Researcher: The target is a DUF1353 domain-containing protein from Brevundimonas: MSRFTDATWRETGETRAGRPIVCLTSPLSYDVGFLGSGWAITAPEGFCTDLASIPRLILRTEWGQRLAGQIARSAVVHDRMRTDRRWPKLLGDYVFLEAMGVDGVSRVSRAVAFVAVLLNFNRD

The starting binder is a nanobody: QLQLVESGGGLVQAGGSLRLSCTASGSTDYMGWFRQGPGKEREFVAVIFWSSGSTYYVDSVKGRFTISRDNAKNTLYLQMNSLKSEDTAVYYCAAIPPLGEPRFYWGKGTRVTVSS

How does it sit?

Modeller: Every structure and binding effect here is computed, not measured, and numbering runs sequentially along each chain, without an antibody scheme. On the target's helical surface, binder Asp29, Tyr30 and Ile96 meet Tyr94, and binder Phe49 rests on Leu90. Binder Phe104 lies against target Val32, Leu91 and Val95. Along the target's loops, binder Phe34, Arg42 and Trp106 gather around Trp39, while binder Phe44 and Tyr56 cover Pro88.

Researcher: Does Asp29→Tyr in the binder favour binding or disfavour it?

Modeller: The prediction disfavours it, so Asp29 stays. The aspartate rests against target Tyr94. A bulky ring may fit poorly there, but the variant cannot be placed reliably enough to tell.

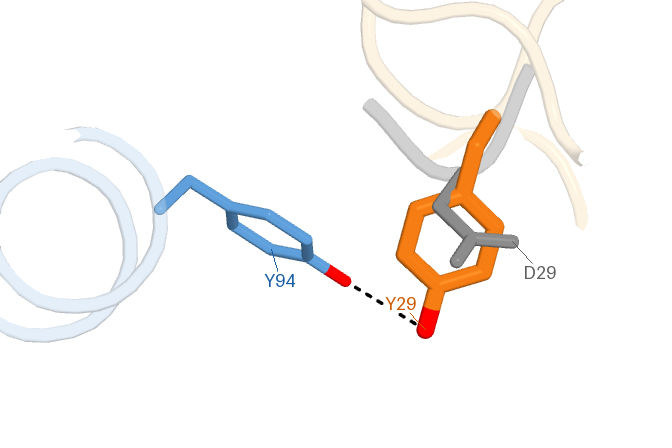
Asp29→Tyr beside target Tyr94, with the old side chain gray, the new one orange and the target blue. Each close-up shows one of several predicted models, with close polar atoms joined by dashes; only those that persist from model to model count as bonds in the text.

Researcher: I'm thinking about Pro102→Gly. Is it worth it?

Modeller: Probably, yes. A gain in binding is predicted, making this the running best. Both residues only graze the target around Leu97 and Glu98, but binder Phe104 now packs against target Glu98. Removing proline's rigid ring may let the loop settle better.

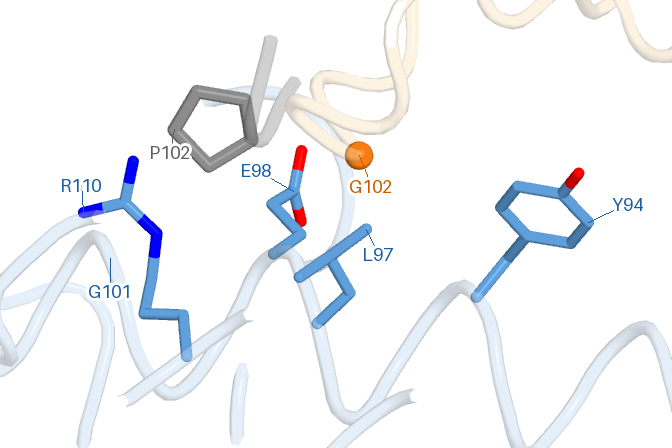
Pro102→Gly near target Tyr94, Leu97, Glu98 and Arg110.

Researcher: Would Phe104→Ile make a stronger or a weaker candidate?

Modeller: Far weaker, by prediction. Phe104 touches target Val32, Leu91, Tyr94, Val95 and Glu98, and its backbone hydrogen-bonds to that glutamate. Isoleucine yields no dependable pose. Its shorter, branched side chain probably cannot span this largely hydrophobic patch, so Phe104 remains.

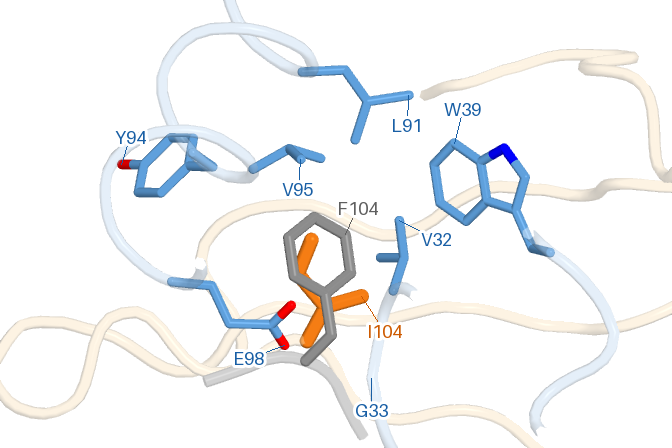
Phe104→Ile among target Val32, Leu91, Tyr94, Val95 and Glu98.

Researcher: I'm deciding whether to order Ile96→Trp. Does it bind better or worse than the running best?

Modeller: Worse; predicted binding drops, and Ile96 stays. Tryptophan keeps the contact with target Tyr94 and adds Leu97. Binder Arg103 gains a hydrogen bond to the backbone of target Gly33, while binder Arg42 loses its packing against target Gly38. The large indole may nudge the binder into a poorer fit.

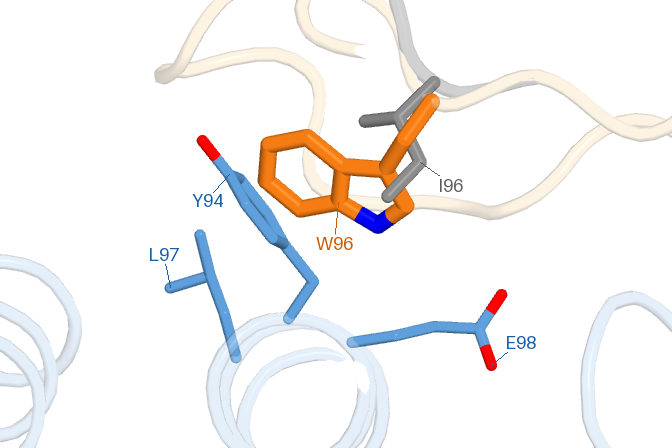
Ile96→Trp beside target Tyr94, Leu97 and Glu98.

Researcher: Would swapping the running best for Gly100→Ala improve our hit?

Modeller: No, it's predicted to be a lateral change, so it isn't kept. Glycine only brushes target Leu97 and alanine makes no lasting contact, apparently leaving little to gain or lose.

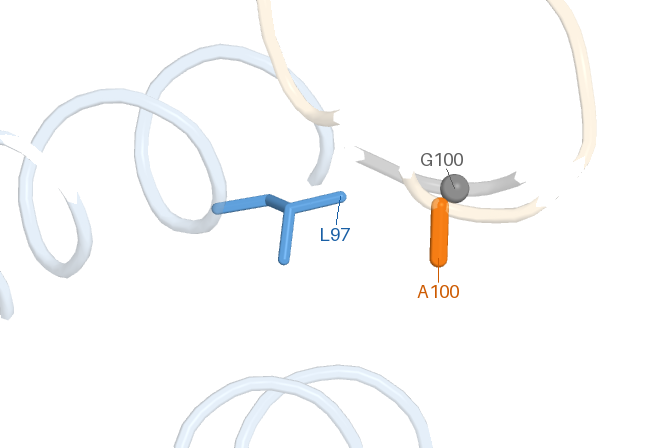
Gly100→Ala near target Leu97.

Researcher: Does Tyr30→Leu favour binding or disfavour it?

Modeller: It favours predicted binding and joins Gly102 in the running best. Tyrosine lies against target Leu91, whereas leucine meets target Tyr94, against which binder Asp29 also packs again. A smaller hydrophobic side chain may fit more snugly beside that ring.

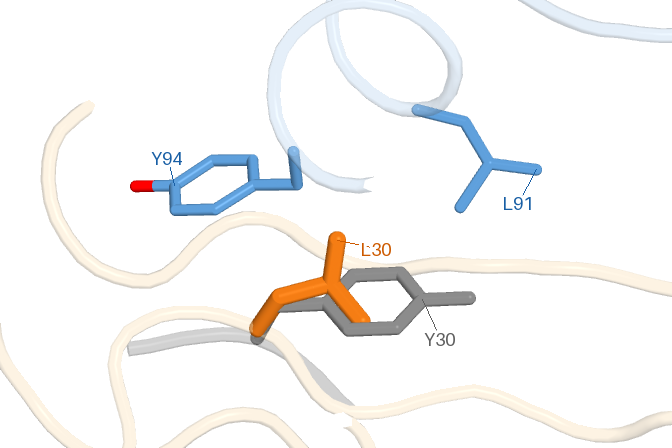
Tyr30→Leu with target Leu91 and Tyr94.

Researcher: Is Gly100→Tyr worth considering?

Modeller: Not for binding; no change is expected, and glycine stays. In the running best it skims target Arg107 and Arg110. Tyrosine reaches target Phe114, and binder Gly102 gains a backbone-to-backbone hydrogen bond with target Glu98, yet these additions bring no evident benefit.

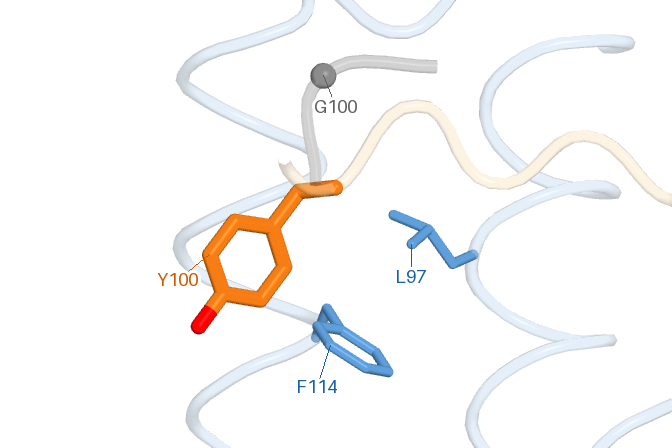
Gly100→Tyr near target Leu97 and Phe114, with the old binder laid onto the new pose.

Researcher: Would Gly100→Phe be stronger or weaker?

Modeller: Neither; its predicted binding is equivalent, so it is set aside. The ring extends beyond glycine's reach to target Ala111, Phe114 and Val115, and the same backbone hydrogen bond appears. Perhaps this hydrophobic patch is too peripheral to matter much.

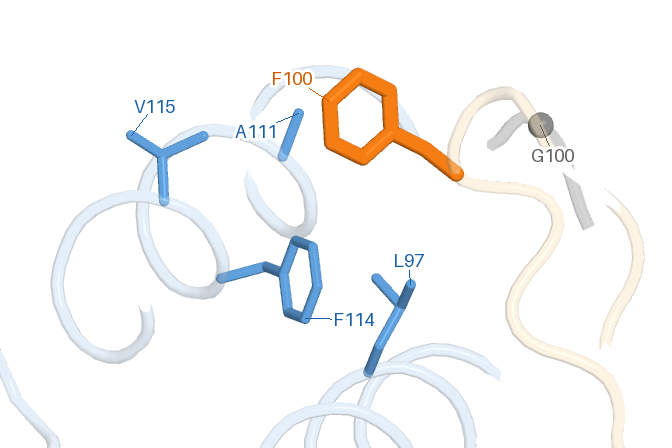
Gly100→Phe with target Leu97, Ala111, Phe114 and Val115.

Researcher: Before I order Ile96→Pro, does it bind better or worse?

Modeller: Far worse, by prediction, so isoleucine is retained. Proline still touches target Tyr94, and binder Glu101 gains a salt bridge to target Arg107. However, binder Phe49 leaves target Tyr94, binder Phe104 leaves target Trp39, and binder Trp106 loses its hydrogen bond to the backbone of target Val32. Proline's constrained backbone plausibly distorts the base of the loop.

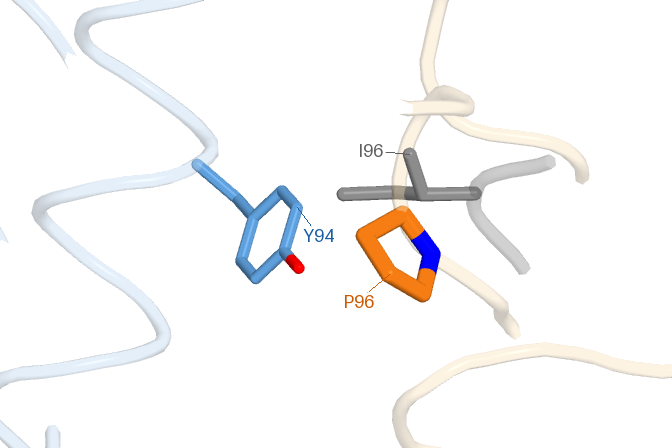
Ile96→Pro against target Tyr94.

Researcher: Would switching to Phe49→Arg improve our hit?

Modeller: Yes, an improvement is predicted, and Arg49 joins Leu30 and Gly102. Phenylalanine touches target Leu90 and Tyr94; arginine keeps only Leu90, which binder Leu30 now also meets. Binder Arg42 loses a backbone hydrogen bond with target Gly38, and binder Phe104 loses contact with target Trp39. These shifts don't clearly explain the gain, though a flexible chain with a charged tip may suit a partly exposed site.

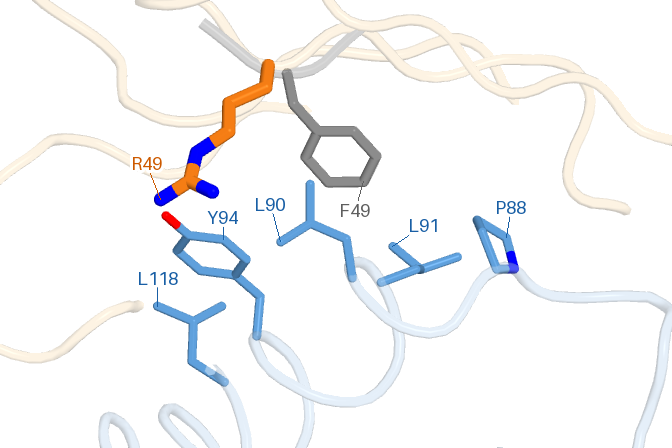
Phe49→Arg near target Pro88, Leu90, Leu91, Tyr94 and Leu118.

Researcher: Does Gly102→Tyr favour binding or disfavour it?

Modeller: Neither, the prediction suggests, so Gly102 stays. Tyrosine turns a glancing contact with target Leu97 into packing. The backbone of binder Gly100 hydrogen-bonds to target Arg107, and binder Arg103 meets target Glu98. Since a large residue does as well as glycine, the earlier gain may have come mainly from removing proline.

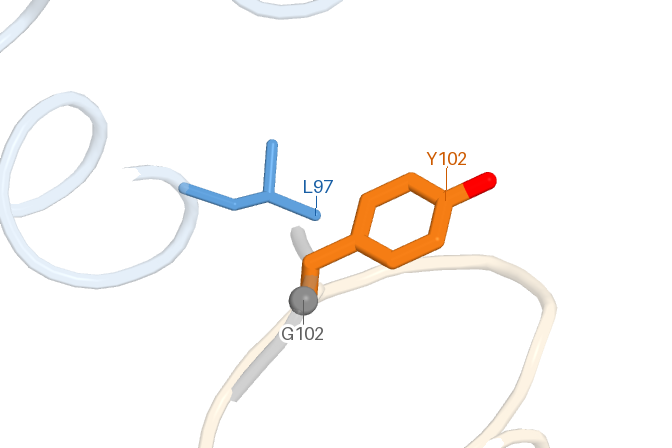
Gly102→Tyr beside target Leu97.

Researcher: I'm considering Ile96→Phe. Worth it?

Modeller: Not for binding; no change is expected, and Ile96 remains. Phenylalanine keeps target Tyr94 and adds Leu97, while binder Tyr56 and Arg103 pick up target Leu90 and Glu98, respectively. The site seems to accommodate this ring more readily than the larger indole.

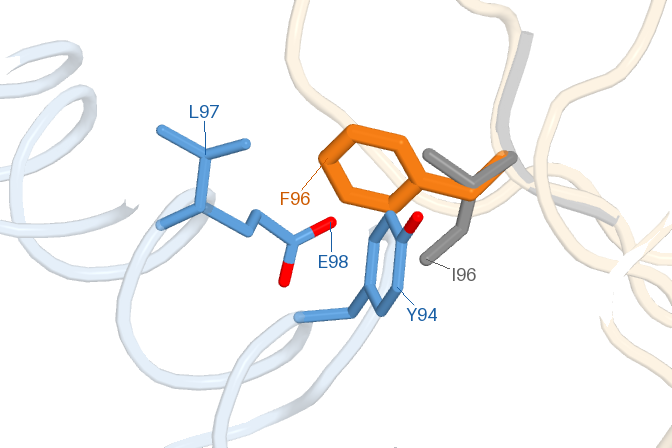
Ile96→Phe with target Tyr94, Leu97 and Glu98.

Researcher: Would Arg49→Lys be a stronger or a weaker candidate?

Modeller: Neither; it is modelled as equivalent, so arginine stays. Lysine likewise rests on target Leu90 and adds a hydrogen bond to target Tyr94, while binder Arg42 regains its backbone bond with target Gly38. Either long, positively charged side chain appears to serve.

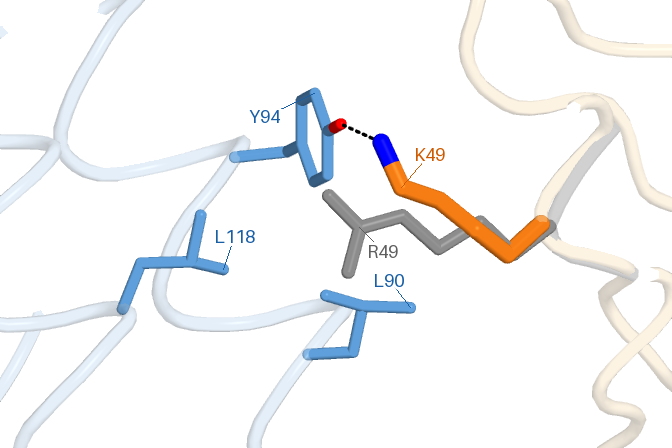
Arg49→Lys near target Leu90, Tyr94 and Leu118.

Researcher: If I order Gly100→Asp, should I expect better or worse binding?

Modeller: Neither; predicted binding is about the same, and glycine is kept. Aspartate packs against target Arg107 and forms a salt bridge with it, where glycine hardly touches. The cost of stripping water from the charges may cancel their attraction.

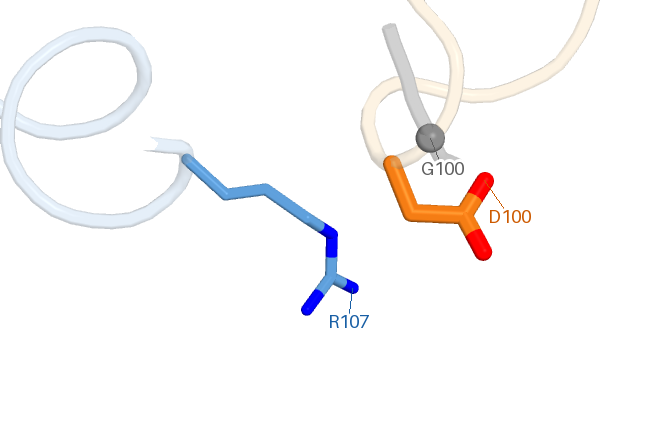
Gly100→Asp beside target Arg107.

Researcher: Would swapping the running best for Phe104→Leu be an improvement?

Modeller: No, a large setback is predicted, so Phe104 stays. Leucine retains target Val32 and the backbone hydrogen bond to target Glu98, but loses packing against target Leu91, Tyr94, Val95 and Glu98. Binder Arg42's regained backbone bond with target Gly38 doesn't compensate. As with isoleucine, hydrophobicity without the broad ring seems insufficient.

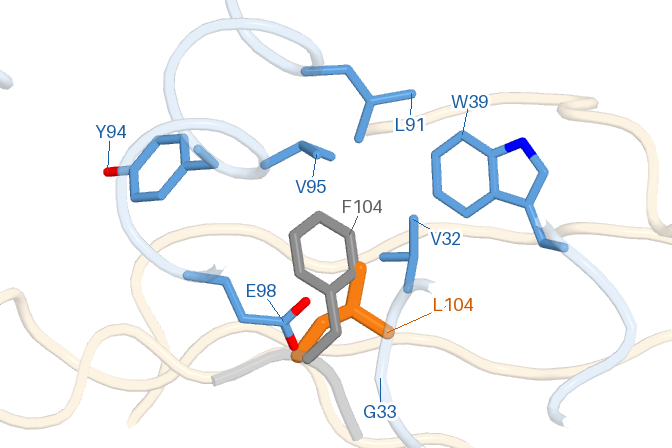
Phe104→Leu among target Val32, Leu91, Tyr94, Val95 and Glu98.

Researcher: Does Tyr56→His favour binding or disfavour it?

Modeller: Neither, by prediction, and tyrosine remains. Both lie against target Pro88, which suggests that either flat ring can cover it.

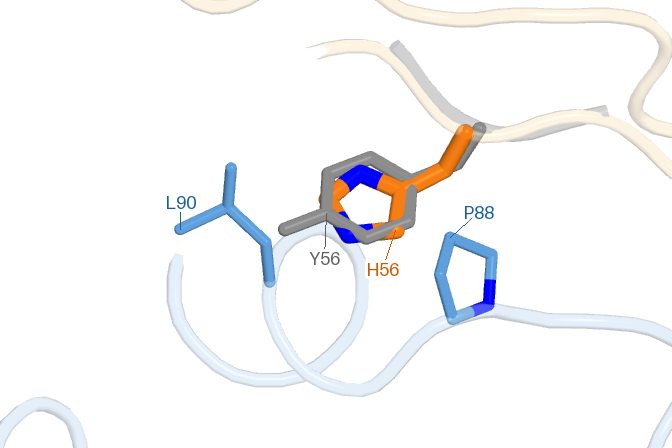
Tyr56→His near target Pro88 and Leu90.

Researcher: Which variant comes out best overall?

Modeller: Tyr30→Leu/Phe49→Arg/Pro102→Gly, which has a confidently modelled interface and is predicted to bind far better than the start.

Its sequence is: QLQLVESGGGLVQAGGSLRLSCTASGSTDLMGWFRQGPGKEREFVAVIRWSSGSTYYVDSVKGRFTISRDNAKNTLYLQMNSLKSEDTAVYYCAAIPPLGEGRFYWGKGTRVTVSS

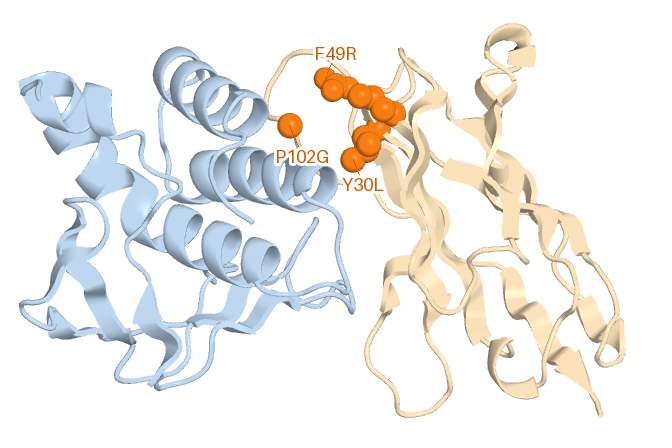
The whole final complex, with the target pale blue, the binder pale orange and the side chains that differ from the start as orange spheres.

Researcher: What does this target want from a binder?

Modeller: The predictions favour phenylalanine at binder position 104, bridging target Val32 and the helical patch of Leu91, Tyr94 and Val95. Around target Tyr94 and Leu90, they favour binder Asp29 over tyrosine, leucine at 30, isoleucine or phenylalanine at 96, and arginine or lysine at 49. Binder Phe34, Arg42, Phe44 and Trp106 cover the target's loops around Trp39 and Pro88, though no replacement tests their importance.

Binder position 56 accepts tyrosine or histidine, 102 accepts glycine or tyrosine, and extra contacts from 100 bring no predicted gain. The predictions argue against proline at 102, tryptophan at 96 and, most strongly, proline at 96 or leucine or isoleucine at 104.